# Tuning a minibinder against a GNAT acetyltransferase

The starting design is a 65-residue helical minibinder that rests two helices and its C-terminal tail against a GNAT family acetyltransferase from Actinomycetota.

Target sequence: MYMSQSELEPRLFVAADIDSALELNNANSPSVGEIDRSQLEFLIEHSLYSFAIGTAQLHAFCITFAPGAPYTSVNYQWFSRKYSDFVYLDRIVVRENMRNQSLGAKLYAAVEQRMLKDRCAPLLTCEVNLKPPNLGSIRFHNRIGFSEVGQQDSKPGLTVSLLAKTIL

Starting binder: MEAIRSLSKNMTPKSKRIFEKFLAFLIEKHGEEYLEENAQWAANYLFDQVAENDPDFDEADVIPY

Modelled complex:
Amino acid sequence: MYMSQSELEPRLFVAADIDSALELNNANSPSVGEIDRSQLEFLIEHSLYSFAIGTAQLHAFCITFAPGAPYTSVNYQWFSRKYSDFVYLDRIVVRENMRNQSLGAKLYAAVEQRMLKDRCAPLLTCEVNLKPPNLGSIRFHNRIGFSEVGQQDSKPGLTVSLLAKTIL
Amino acid sequence: MEAIRSLSKNMTPKSKRIFEKFLAFLIEKHGEEYLEENAQWAANYLFDQVAENDPDFDEADVIPY
């Protein structure tokens, strides 16, 4: 029996995904900040939407927050001070050997489609490294409709571009 | 220049050869100092050229998010 195409489609993240998501997140360091299990459980518990692709071993996942979550990221807090309604995309992680399946783009689309369906907020927000620059990510986000709405030094040696995309 | 060169890290061998060809062209034409000062422009140009010359290239598959 062939694996269905639905295995490569986004679904809501569930508690059973935690161990695989943790392994996947930390295998993609330093591009994605390392976390321990309790930190990942905290993110999922307080997330607005979290999507996963895969079965027992995840191929990809993402985490989002609405305003008012108890999340201390300085970038999330920056958006919280500026906007009353938004969805913050905290991370997208794609397994290295699954990258040629457009999984990152599918996760962005799942978030955006859910935001449109729920009409929960007009803005999707995230950040990309500006100094030192993540040149490919800057190009990608601009091409899919994000615009810079600010910059900040998120920690010593790192300046981020703060991005927003209007979701109607 | 490391930020620019690292863009090809996750490309296929075909896409990487195209990338390196056009990077060499930009270095010869503009010099490395110019490319460092205009790194985003250089990155955009290089991705455009790889996409134009390799129908299997998908930038979303090769960038770190």

The binder's first and fourth helices gather around target Leu135, while binder Phe47 and Asp48 meet target Arg139. The tail runs past target Arg99 and Phe140. All structures and outcomes here are computed from models of the interface, not measured.

## 1. Tyrosine 65 to serine

Binder Tyr65 ends the tail, nestled against target Ile92, Val94, Gly104, Tyr108 and Phe140. Is serine positive, negative or neutral for affinity?

Prediction: Strongly negative.

The variant cannot be placed on the target with confidence. Serine is probably too small and polar for this largely hydrophobic pocket.

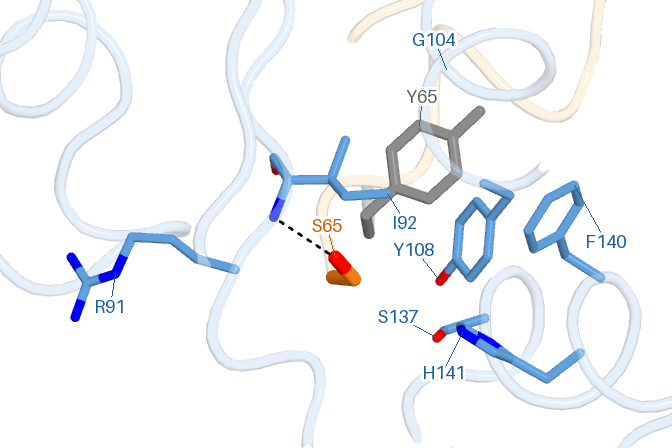
Tyrosine 65 (gray) to serine (orange), with target residues including Ile92, Tyr108 and Phe140 in blue. The close-ups each come from a single predicted structure, whose polar contacts are dashed; some don't hold up in repeat predictions, and the text doesn't count them.

## 2. Asparagine 10 to tyrosine

Binder Asn10, in a loop, only grazes target Arg99. Does tyrosine raise, lower or preserve binding?

Prediction: It raises it.

Tyr10 lies against target Glu96 and Arg99, suggesting that its broad ring covers surface beyond asparagine's reach. This variant becomes the parent sequence, the base for further mutations.

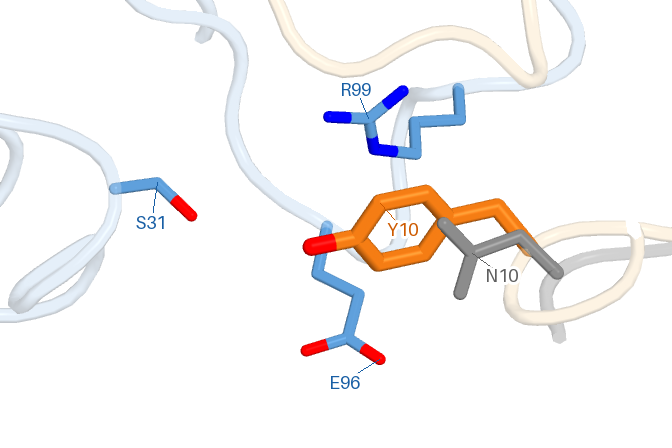
Asparagine 10 to tyrosine, with target Ser31, Glu96 and Arg99.

## 3. Aspartate 58 to glutamine

In the binder's tail, Asp58 hydrogen-bonds to target Ser102. Should glutamine be avoided?

Prediction: Not necessarily; it is about neutral.

Gln58 only brushes Ser102, while binder Glu59 gains a hydrogen bond to the backbone of target Phe140, perhaps compensating. The parent sequence keeps aspartate.

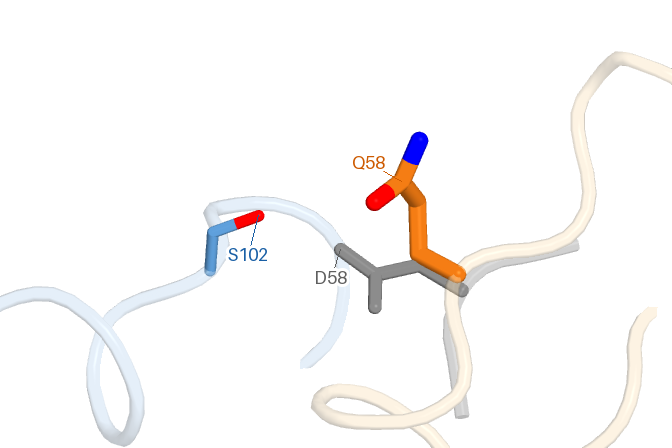
Aspartate 58 to glutamine, beside target Ser102.

## 4. Arginine 5 to tyrosine

Arg5, on the binder's first helix, makes no lasting target contact. Does tyrosine damage binding?

Prediction: It doesn't; binding holds about steady.

Tyrosine finds no partner on the target either, which likely explains the indifference. It is not kept.

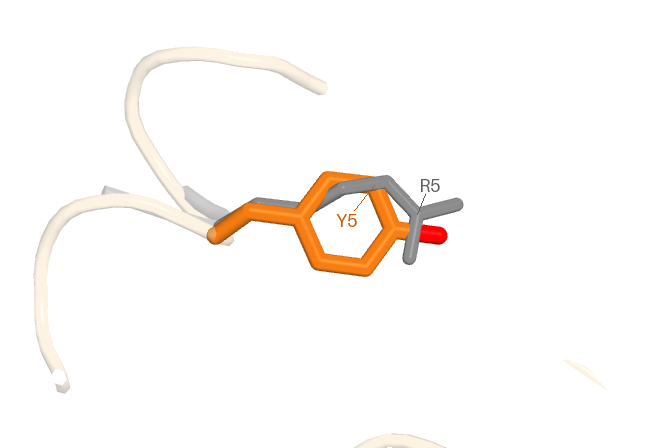
Arginine 5 to tyrosine, with no target residue close enough to show.

## 5. Glutamate 59 to arginine, isoleucine 63 to methionine

Binder Glu59 forms salt bridges with target Arg139 and Arg143. Binder Ile63 touches target Gly136 and Phe140, and its backbone hydrogen-bonds to Arg99. Is this pair of mutations positive, negative or neutral?

Prediction: Strongly negative.

No reliable binding arrangement emerges, and both are discarded. Arginine plausibly repels the target's arginines, though methionine may also disturb the packing.

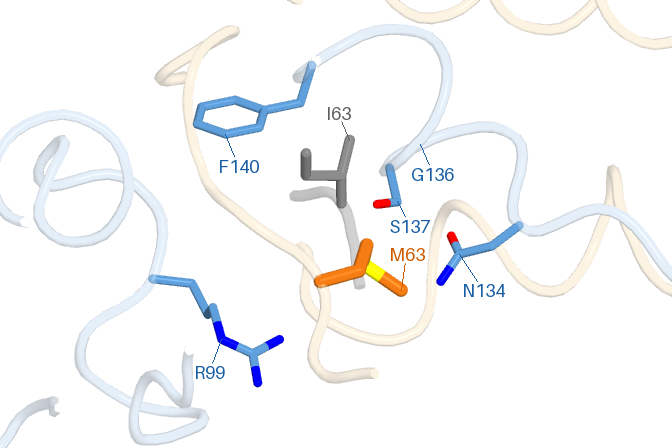
Isoleucine 63 to methionine, near target Arg99, Gly136 and Phe140.

## 6. Glutamate 59 to tyrosine

Besides its salt bridges, binder Glu59 leans on target Phe140. Does tyrosine raise, lower or preserve binding?

Prediction: It lowers it.

Tyr59 rests against target Arg139 and Arg143 but offers no negative charge. Packing appears to be a poor substitute for charge pairing here, so glutamate stays.

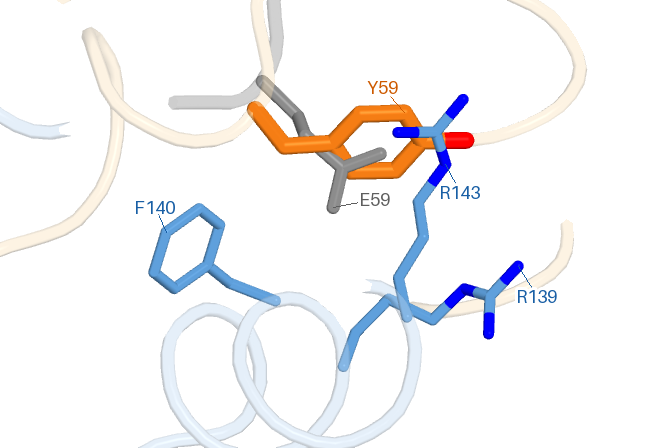
Glutamate 59 to tyrosine, with target Arg139, Phe140 and Arg143.

## 7. Isoleucine 4 to methionine

Ile4, on the binder's first helix, just reaches target Leu135. Should methionine be avoided?

Prediction: Yes, binding drops.

Met4 makes equally faint contact, but binder Ala3 loses its packing against Leu135. The unbranched side chain may alter how the helix sits. Isoleucine stays.

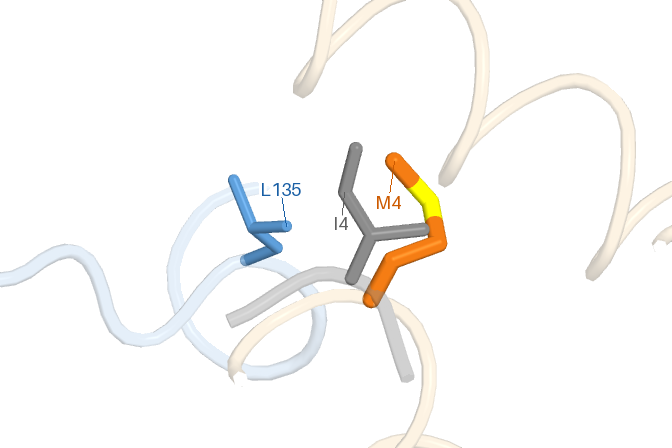
Isoleucine 4 to methionine, near target Leu135.

## 8. Histidine 30 to tyrosine, asparagine 53 to histidine, proline 64 to asparagine

Binder His30 and Asn53, on the second and fourth helices, lack stable target contacts. The backbone of binder Pro64 hydrogen-bonds to target Asn134. Do these mutations damage binding?

Prediction: They don't; binding improves.

Asn64 keeps that bond and adds one to target Arg99, while binder Tyr65 gains a backbone hydrogen bond to target Ser137. Tyr30 and His53 remain off the interface. The new bonds may explain the gain, but no mutation is tested alone. All three join the parent sequence.

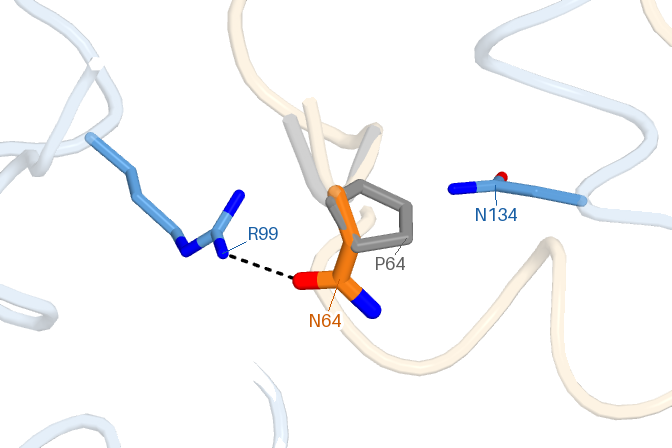
Proline 64 to asparagine, with target Arg99 and Asn134.

## 9. Phenylalanine 25 to glutamate, aspartate 61 to asparagine

Binder Phe25, on the second helix, has no regular target partner. Binder Asp61 lies against target Arg99 and Asn100, with hydrogen bonds to Arg99 and the Ser102 backbone. Is the pair positive, negative or neutral?

Prediction: Positive.

Asn61 keeps the same contacts and Glu25 adds none. Binder Asn44 loses a backbone hydrogen bond to target Arg139, and binder Ala60 leaves target Phe140. The contacts don't explain the improvement, but both mutations carry forward.

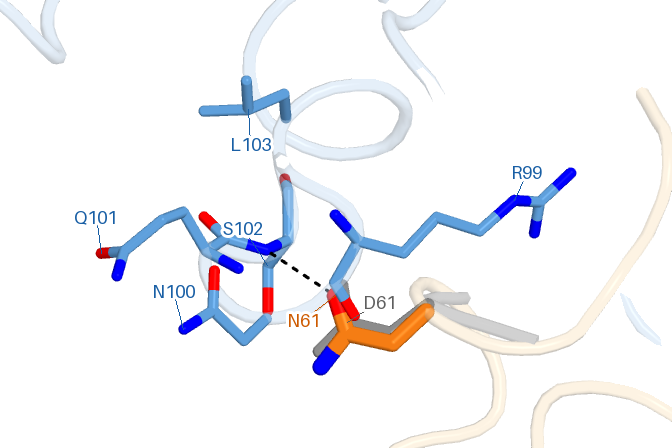
Aspartate 61 to asparagine, alongside target Arg99, Asn100 and Ser102.

## 10. Valine 62 to aspartate, asparagine 64 to tryptophan

Binder Val62 skims target Arg99, and binder Asn64 hydrogen-bonds to target Arg99 and Asn134. Do these mutations raise, lower or preserve binding?

Prediction: They lower it sharply.

The binder shifts. Trp64 trades those bonds for packing against target Ser31, Val32 and Arg99, while Asp62 hardly reaches target Gly136. The added bulk, the charge or both may displace the tail. Neither is kept.

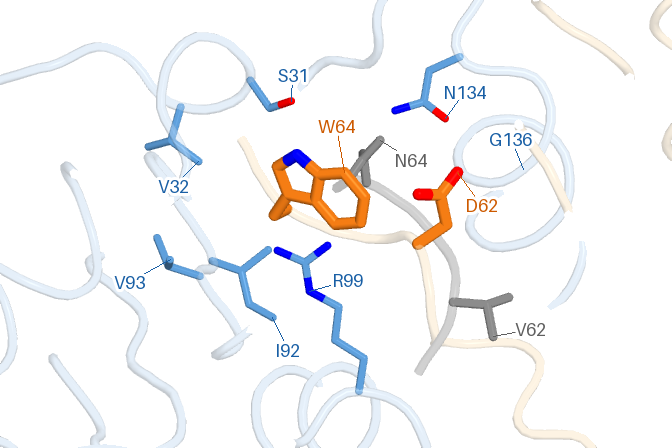
Valine 62 to aspartate and asparagine 64 to tryptophan, with the old binder overlaid on the new pose near target Ser31, Val32 and Arg99.

## 11. Asparagine 64 to proline, tyrosine 65 to threonine

Binder Asn64 bonds to target Arg99 and Asn134, while binder Tyr65 sits among target Ile92, Gly104, Tyr108 and Phe140. Should this pair be avoided?

Prediction: Yes, binding drops steeply.

The pose moves, bringing Pro64 against target Ile92 and leaving Thr65 loosely near target Asp90, Glu127 and Asn129. Earlier designs accommodate proline, so losing the aromatic ring is the likelier cause, though it is not isolated here. The parent sequence stands.

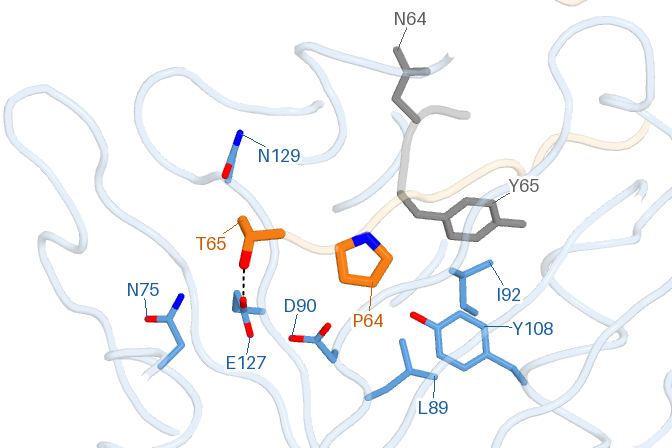
Asparagine 64 to proline and tyrosine 65 to threonine, with the old binder overlaid on the new pose near target Asp90, Ile92 and Tyr108.

## 12. Glutamine 40 to valine, asparagine 61 to histidine, asparagine 64 to glutamate

Gln40, on the binder's fourth helix, touches target Leu135 and Ile138 and hydrogen-bonds to the Leu135 backbone. Binder Asn61 and Asn64 both bond to target Arg99. Does changing all three damage binding?

Prediction: It does; binding suffers badly.

Val40 scarcely meets Leu135, His61 switches from the backbone of target Ser102 to that of Asn100, and both Arg99 bonds disappear. These losses probably add up, and the variant is dropped.

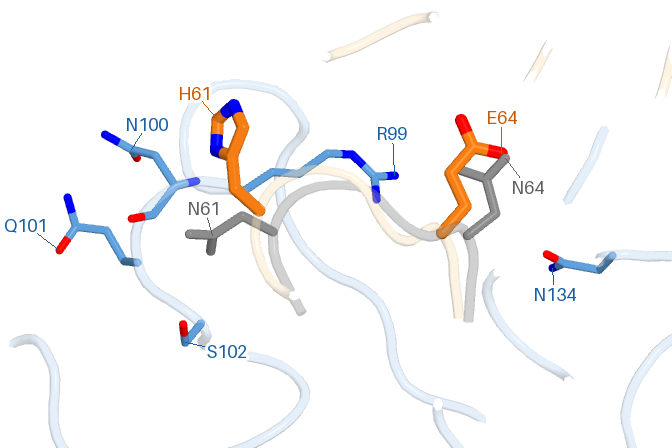
Asparagine 61 to histidine and asparagine 64 to glutamate, near target Arg99, Asn100 and Asn134.

## 13. Alanine 43 to valine, valine 62 to isoleucine, asparagine 64 to leucine

Ala43, on the binder's fourth helix, touches target Leu135. In the tail, Val62 brushes target Arg99 and Asn64 bonds to it. Is this set positive, negative or neutral?

Prediction: Strongly negative.

Val43 and Ile62 keep similar contacts, but the Leu64 side chain can only pack against Arg99. Binder Ala3 and Leu7 leave Leu135, possibly crowded out by the valine. Either that or lost hydrogen bonding could be responsible. None is kept.

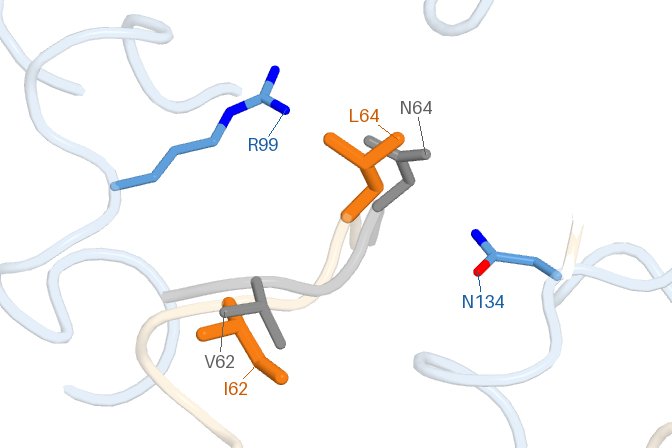
Valine 62 to isoleucine and asparagine 64 to leucine, with target Arg99 and Asn134.

## 14. Leucine 7 to alanine

Leu7, on the binder's first helix, rests on target Leu135. Does alanine raise, lower or preserve binding?

Prediction: It roughly preserves it.

That contact disappears, along with tail hydrogen bonds to target Arg99 and Ser137. New packing, including binder Ala3 against target Pro133, may offset the losses. The parent sequence keeps leucine.

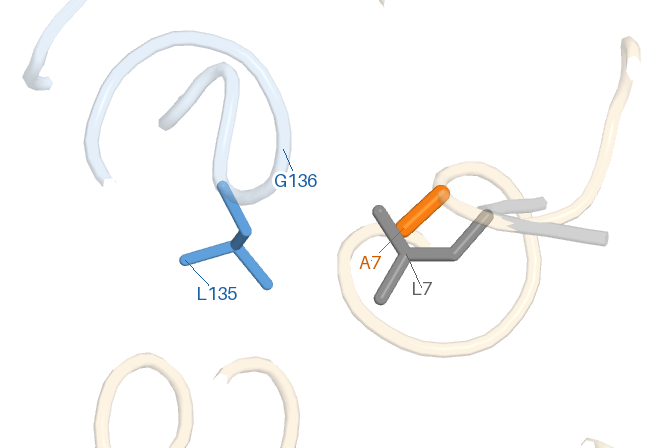
Leucine 7 to alanine, near target Leu135 and Gly136.

## 15. Glutamine 40 to isoleucine

Binder Gln40 combines packing against target Leu135 and Ile138 with a hydrogen bond to the Leu135 backbone. Should isoleucine be avoided?

Prediction: Yes, binding drops.

Ile40 retains only the Ile138 contact. Even among hydrophobic neighbors, this position seems to benefit from an amide that can reach the target's backbone. Glutamine stays.

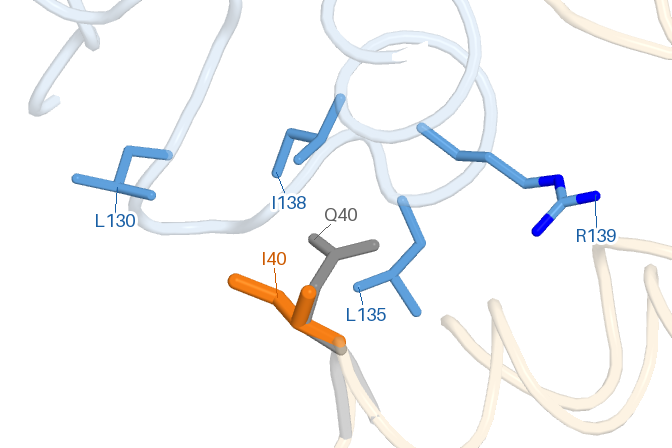
Glutamine 40 to isoleucine, near target Leu135, Ile138 and Arg139.

## 16. Alanine 3 to valine, glutamine 40 to isoleucine, glutamate 59 to valine

Binder Ala3 and Gln40 meet target Leu135, while binder Glu59 pairs with target Arg139 and Arg143. Do these mutations damage binding?

Prediction: They do, severely.

All three replacements still touch those partners, but Gln40's hydrogen bond and Glu59's salt bridges are gone. Ile40 is unfavorable alone, and removing the charge probably compounds the loss. The parent sequence is unchanged.

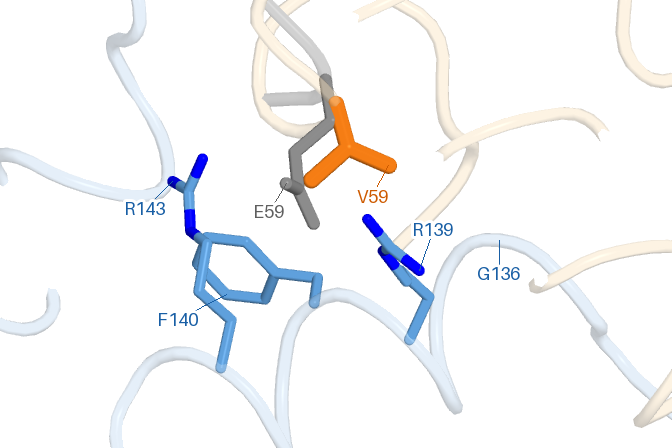
Glutamate 59 to valine, with target Arg139, Phe140 and Arg143.

## What this target wants

The best design is variant 9, predicted to bind far better than the start, with a confidently modelled interface. Its new residues are Tyr10, Glu25, Tyr30, His53, Asn61 and Asn64.

Final binder: MEAIRSLSKYMTPKSKRIFEKFLAELIEKYGEEYLEENAQWAANYLFDQVAEHDPDFDEANVINY

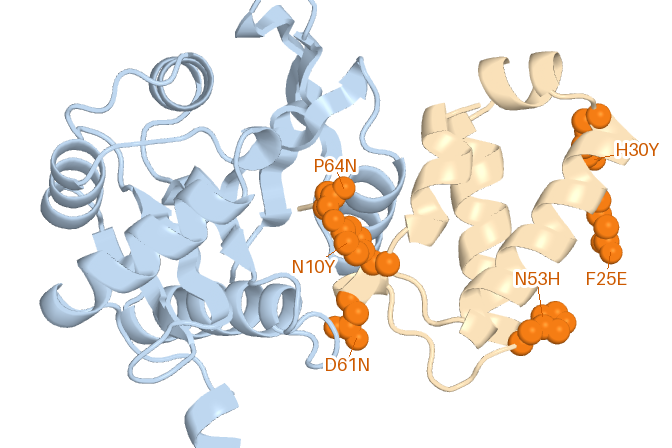
The final complex, with the target pale blue, the binder pale orange and the mutated side chains as orange spheres.

The predictions favor a binder tail anchored by an aromatic Tyr65 among target Ile92, Tyr108 and Phe140, and by an acidic Glu59 facing target Arg139 and Arg143. Between them, binder Ile63 covers target Gly136 and Phe140. Small polar asparagines at 61 and 64 hydrogen-bond to the target's loops, although each arrives with other mutations and its own contribution is uncertain.

Outside the tail, they favor a ring at binder position 10 against target Glu96 and Arg99, and a hydrogen-bonding glutamine at 40 beside target Leu135. Binder positions 5, 7 and 58 tolerate the substitutions tried.

They argue against shrinking binder Tyr65, putting methionine at 4, or exchanging the polar interactions of Gln40 and Glu59 for packing alone. Every combination that replaces Asn64 also fares much worse in the models.